# Side-chain swaps in a nanobody against a polymerase beta nucleotidyltransferase domain

The target was a polymerase beta nucleotidyltransferase domain-containing protein from Ignavibacteria.

Target sequence: MQSNNVTEKLIEKLSSAFSDFNGLYHFGSRAANTNRAESDYDYILIFEKTGYEKELEVAGIISLVEYEEDAAIDYKIFTTKGIRSIEYIRKEVNPIFINKAVDNGIYYGRI

Starting nanobody, numbered sequentially along the chain: QVQLVESGGGLVQPGGSLRLSCVASGFTIRPYKINWFRQAPGKEREFVAGVSGFLGITYYADSVKGRFTVSRDDAKNTVYLQMNSLKPEDTGVYYCKRQGFTPFEDLWGQGTQVTVSS

All structures and outcomes here were computed by a model and have not been verified by experiment.

## 1. Positions 32 and 59

The first mutant swapped Y to M at position 32 (CDR1) and Y to A at position 59 (CDR2). Binder Y32 had grazed target Y52, while Y59 hydrogen-bonded to target E66 and rested on A72.

Computed binding went down, and the starting design remained the running best. The mutant had no reliable pose. Alanine cannot make tyrosine's hydrogen bond, which may have contributed.

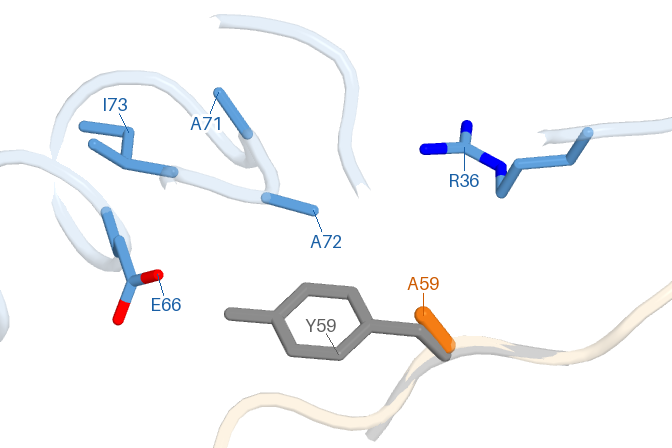
Y to A at position 59 near target E66 and A72, with the old side chain gray, the new one orange and target residues blue. These views use one predicted model apiece and draw its polar contacts as dashes; only those that persist from model to model count as bonds in the text.

## 2. Positions 52 and 104

The swaps were S to Y at position 52 (CDR2) and F to V at position 104 (CDR3). Binder S52 had just reached target E66, and F104 lay against target E92.

The pair gave a predicted loss and was dropped. Its placement was uncertain, but a bulky ring may not fit where the small serine sat.

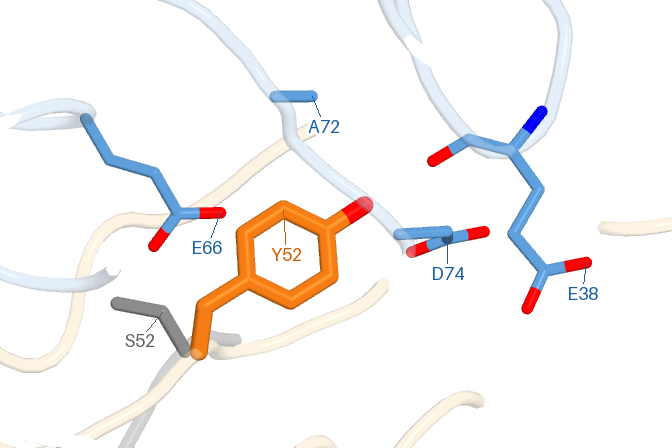
S to Y at position 52 near target E66, A72 and D74.

## 3. Positions 52 and 55

This mutant combined S to A at position 52, at the edge of target E66, with L to Q at position 55. Binder L55 had packed against S63 and Y67 on the target's helix.

It was predicted to impair binding and was set aside. No dependable complex emerged. Losing serine's hydroxyl or leucine's nonpolar surface could each have mattered.

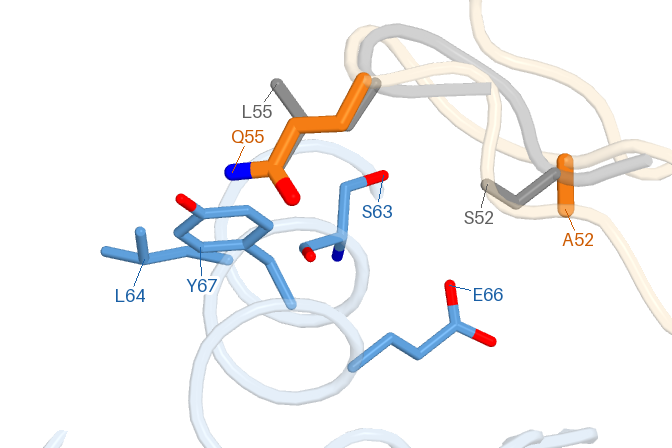
S to A at position 52 and L to Q at position 55 near target S63, E66 and Y67.

## 4. Positions 101 and 103

CDR3 received F to L at position 101 and P to R at position 103. Binder F101 had covered target E55, L56 and A59, and its backbone hydrogen-bonded to that of target I77. Binder P103 touched target F78 and V93.

The swaps were predicted to be harmful and were not kept. The model could not place the mutant confidently. Leucine offers less packing surface than phenylalanine, and arginine probably suited its nonpolar neighbors poorly.

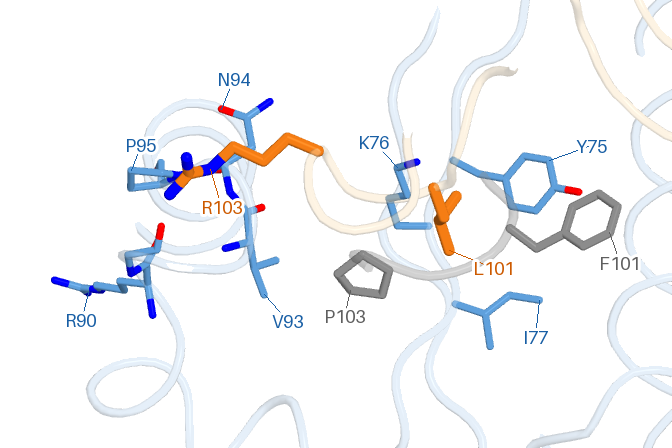
F to L at position 101 and P to R at position 103 near target K76, I77 and V93.

## 5. Positions 100 and 103

Here G to D at position 100 accompanied P to R at position 103. The backbone of binder G100 had hydrogen-bonded to target K76, while P103 rested on target F78 and V93.

Computed binding fell, leaving the running best unchanged, and no pose was convincing. Arginine may again have been a burden, or the loop may have needed glycine to approach the target's strand.

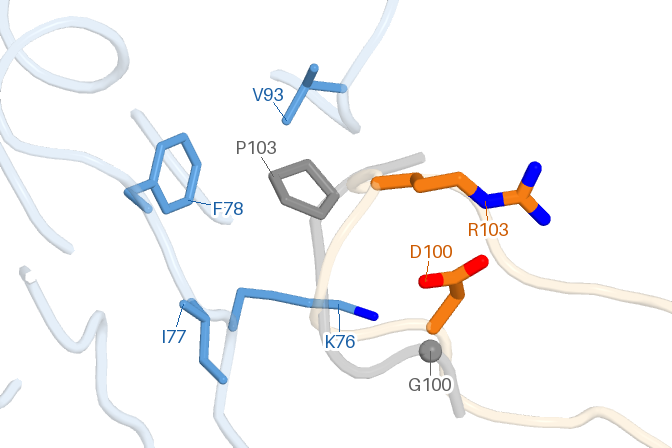
G to D at position 100 and P to R at position 103 near target K76, F78 and V93.

## 6. Positions 53 and 54

The CDR2 swaps were G to D at position 53 and F to L at position 54. Binder G53 had made a backbone hydrogen bond to target S63, and F54 lay over target A59, G60 and S63.

The result was a predicted loss, with an unresolved pose, and neither swap was retained. Those small target residues plausibly form a shallow patch that suits a flat ring, and aspartate may have been repelled by target E66.

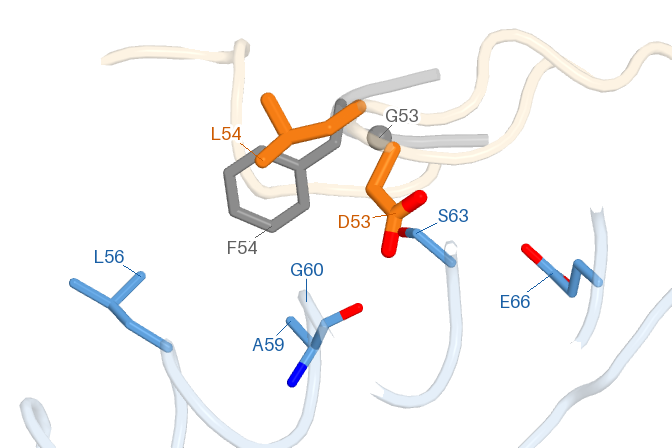
G to D at position 53 and F to L at position 54 near target A59, G60 and S63.

## 7. Positions 32 and 53

The swaps were Y to Q at position 32 and G to Q at position 53. Binder Y32 had brushed target Y52, and the G53 backbone bonded to target S63.

Predicted binding weakened, so the starting design stayed the running best. The complex was again uncertain. Position 53 may have had little room for a side chain, although the other swap could also explain the result.

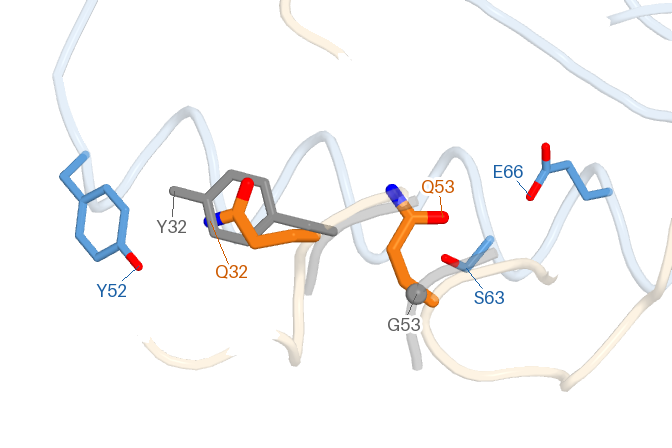
Y to Q at position 32 and G to Q at position 53 near target Y52, S63 and E66.

## 8. Positions 55 and 102

This mutant paired L to F at position 55 with T to I at position 102. Binder L55 had packed against target S63 and Y67, while T102 only skimmed target E55, K76 and I77.

Computed binding went up, and the mutant became the running best. Binder F55 added target L64 to its contacts, I102 packed against target E55 and I77, and F101 now reached target Y52. Larger nonpolar side chains probably filled the interface better, though neither swap could be credited alone.

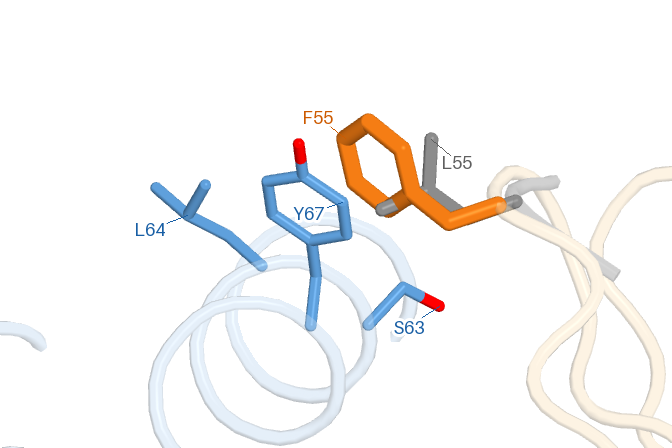
L to F at position 55 near target S63, L64 and Y67.

## 9. Positions 99 and 102

The swaps were Q to Y at position 99 and I to G at position 102, both in CDR3. Binder Q99 had hydrogen-bonded to target D74, and I102 pressed against target E55 and I77.

A large predicted loss followed, and mutant 8 remained the running best. No trustworthy pose was found. Glycine removes all side-chain packing, and tyrosine may have crowded a polar site.

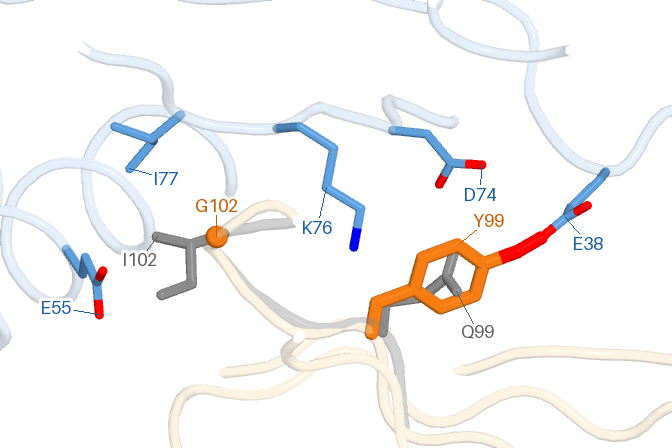
Q to Y at position 99 and I to G at position 102 near target E55, D74 and I77.

## 10. Positions 31 and 54

This mutant carried P to A at position 31 (CDR1) and F to I at position 54. Binder P31 had touched target L56, and F54 covered target A59, G60 and S63.

The pair was predicted to impair binding severely and was discarded. Its pose was unreliable. As with leucine earlier, a branched side chain may have been a poor substitute for the ring, and alanine may have loosened CDR1.

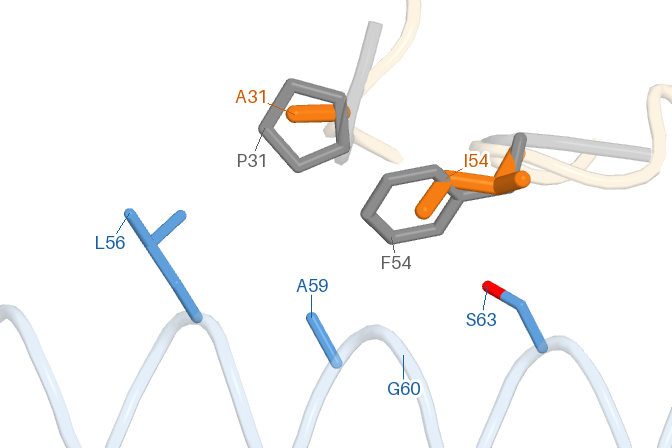
P to A at position 31 and F to I at position 54 near target L56, A59, G60 and S63.

## 11. Positions 59 and 101

The swaps were Y to L at position 59 and F to Y at position 101. Binder Y59 had rested on target A72. Binder F101 packed against target Y52, E55, L56 and A59 and paired its backbone with I77.

Computed binding dropped sharply, and the running best stood. With no settled pose the cause was unclear, but tyrosine's hydroxyl may have been hard to accommodate in so enclosed a site.

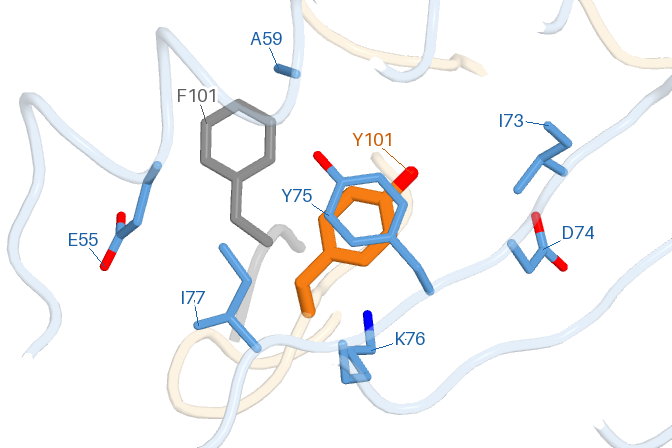
F to Y at position 101 near target E55, A59 and I77.

## 12. Positions 99 and 104

CDR3 took Q to E at position 99 and F to Y at position 104. Binder Q99 had hydrogen-bonded to target D74, and F104 by now lay against target V93.

The swaps were predicted to be helpful, making this the running best. Binder E99 formed a salt bridge with target K76 in place of the earlier hydrogen bond, while Y104 only brushed V93. The new charge pair was the likelier reason, although it was not tested alone.

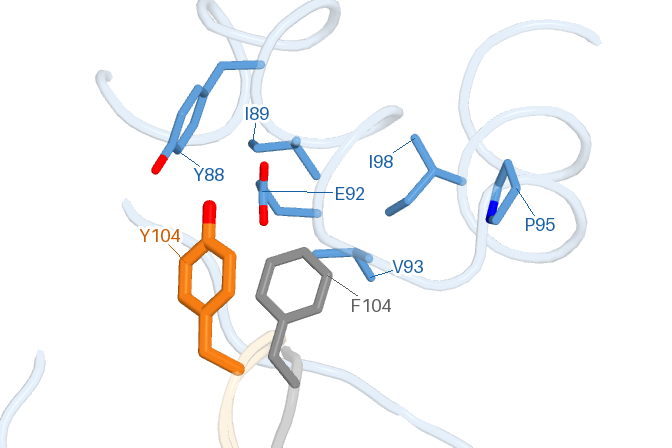
F to Y at position 104 near target E92 and V93.

## 13. Positions 32 and 102

This mutant joined Y to Q at position 32 with I to P at position 102. Binder Y32 had made slight contact with target Y52, and I102 packed against target E55 and I77.

The predicted loss was large, and mutant 12 remained the running best. The model found no firm pose. Proline may have distorted the backbone next to binder F101, though the glutamine swap had also featured in an earlier loss.

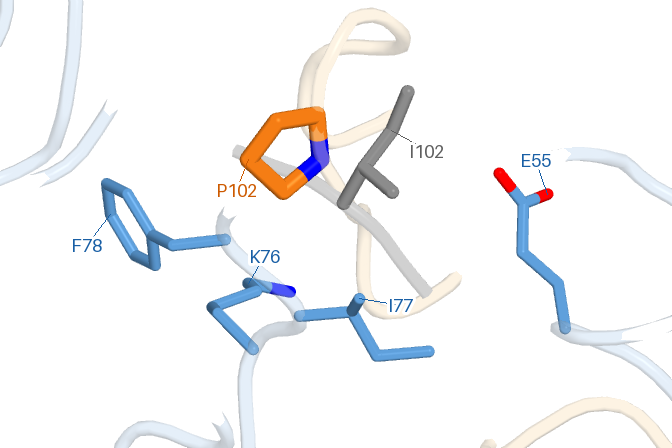
I to P at position 102 near target E55, K76 and I77.

## 14. Positions 55 and 57

The CDR2 swaps were F to S at position 55 and I to M at position 57. Binder F55 had packed against target S63, L64 and Y67, with a backbone hydrogen bond to S63. Binder I57 touched target E66 and Y67.

The pair was predicted to be harmless but offered no clear gain and was not adopted. Binder S55 touched only target S63, M57 shifted to target D70, and S52 gained a hydrogen bond to target E66. These new contacts may have offset the lost packing, so the ring at 55 appeared dispensable in this combination.

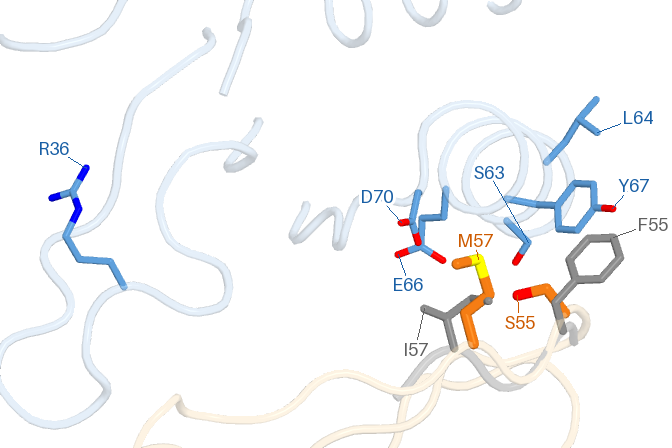
F to S at position 55 and I to M at position 57 near target S63, Y67 and D70.

## 15. Positions 55 and 102

The swaps F to L at position 55 and I to T at position 102 restored two starting residues. Binder F55 had covered target S63, L64 and Y67, and I102 met target E55 and I77.

Computed binding went down, so F55 and I102 stayed. Leucine no longer reached target L64, and threonine only skimmed its neighbors. This mirrored mutant 8. Since serine had been tolerated at 55, position 102 may have mattered more.

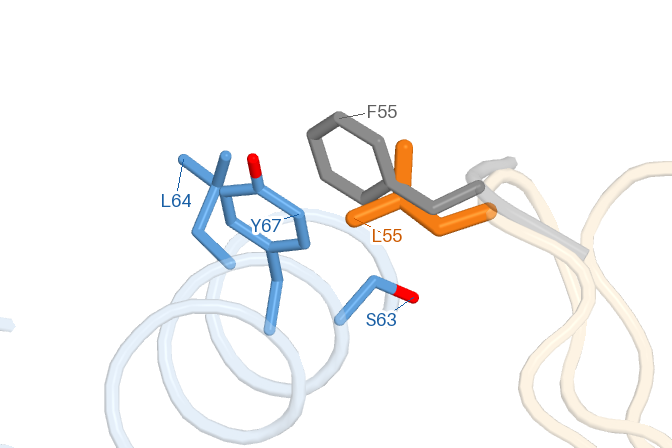
F to L at position 55 near target S63, L64 and Y67.

## 16. Positions 58 and 59

This mutant had T to S at position 58 and Y to F at position 59. Binder T58 had no lasting target contact, and Y59 rested on A72 in a target loop.

Predicted binding was essentially unchanged, and mutant 12 was kept. Binder S58 also made no steady contact, while F59 touched target A71 and A72. The tyrosine hydroxyl apparently contributed little in this design.

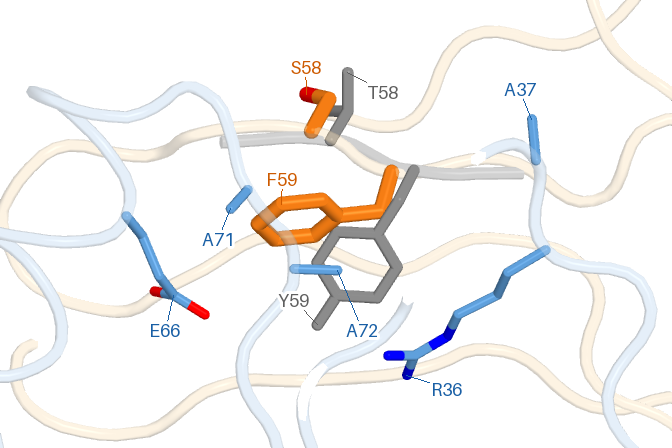
T to S at position 58 and Y to F at position 59 near target E66, A71 and A72.

## 17. Positions 59 and 103

The swaps were Y to Q at position 59 and P to V at position 103. Binder Y59 had packed against target A72, and P103 against target F78.

They were predicted to improve binding, and the mutant became the running best. Binder Q59 kept the A72 contact, V103 touched both target K76 and F78, and S52 hydrogen-bonded to target E66. Valine may have fitted the strand more closely, but its share could not be separated from glutamine's.

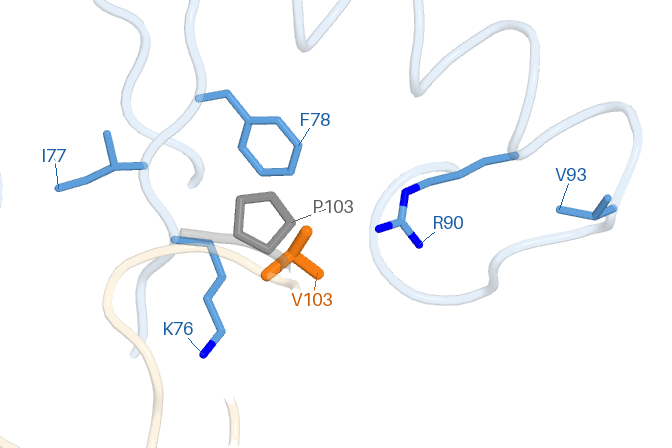
P to V at position 103 near target K76 and F78.

## 18. Positions 99 and 102

This mutant combined E to R at position 99 with I to T at position 102. Binder E99 had formed a salt bridge with target K76, and I102 packed against target I77.

Computed binding fell steeply, and both swaps were rejected. No credible pose remained. Arginine probably replaced attraction to K76 with repulsion, while threonine offered less nonpolar surface.

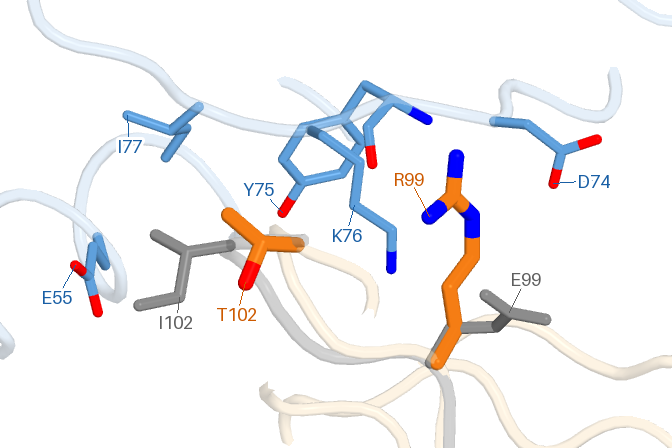
E to R at position 99 and I to T at position 102 near target D74, K76 and I77.

## What the predictions favor

The best design overall was mutant 17, which carried F55, Q59, E99, I102, V103 and Y104. It showed a large predicted gain over the start, with moderate confidence in the modelled interface.

Final sequence: QVQLVESGGGLVQPGGSLRLSCVASGFTIRPYKINWFRQAPGKEREFVAGVSGFFGITQYADSVKGRFTVSRDDAKNTVYLQMNSLKPEDTGVYYCKREGFIVYEDLWGQGTQVTVSS

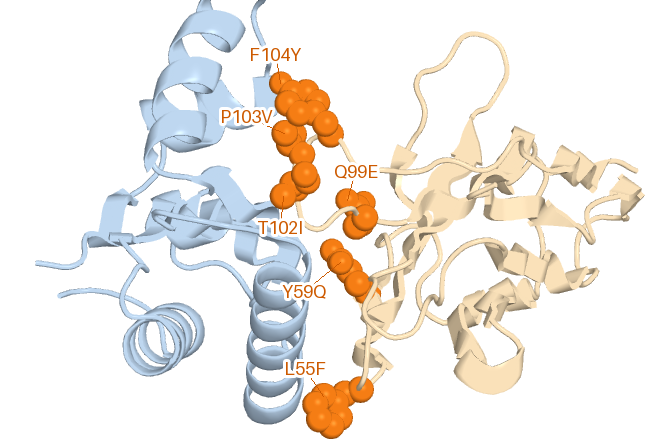
The whole final complex, with the target pale blue, the binder pale orange and the side chains that differ from the start as orange spheres.

The predictions favored nonpolar packing along the target's helix and adjoining strand. Binder F101 lay against target Y52, E55, L56 and A59, and F54 covered target A59, G60 and S63. Isoleucine at 102 and valine at 103 met target I77 and F78. Binder P31 and F55 extended the helix coverage, although 55 tolerated serine in one pairing.

Complementary charges completed the modelled interface. Binder E99 and D106 paired with target K76, K33 with target E66 and D74, and S52 hydrogen-bonded to E66. Position 59 accepted tyrosine, phenylalanine or glutamine against target A72. Binder E105 remained near the like-charged target E55 and was never tested.

Because all swaps came in pairs, the cautions are inferences. The predictions argued against replacing phenylalanine at 54 or 101, adding side chains at G53 or G100, placing glycine, proline or threonine at 102, and putting arginine at 99 or 103 near target K76.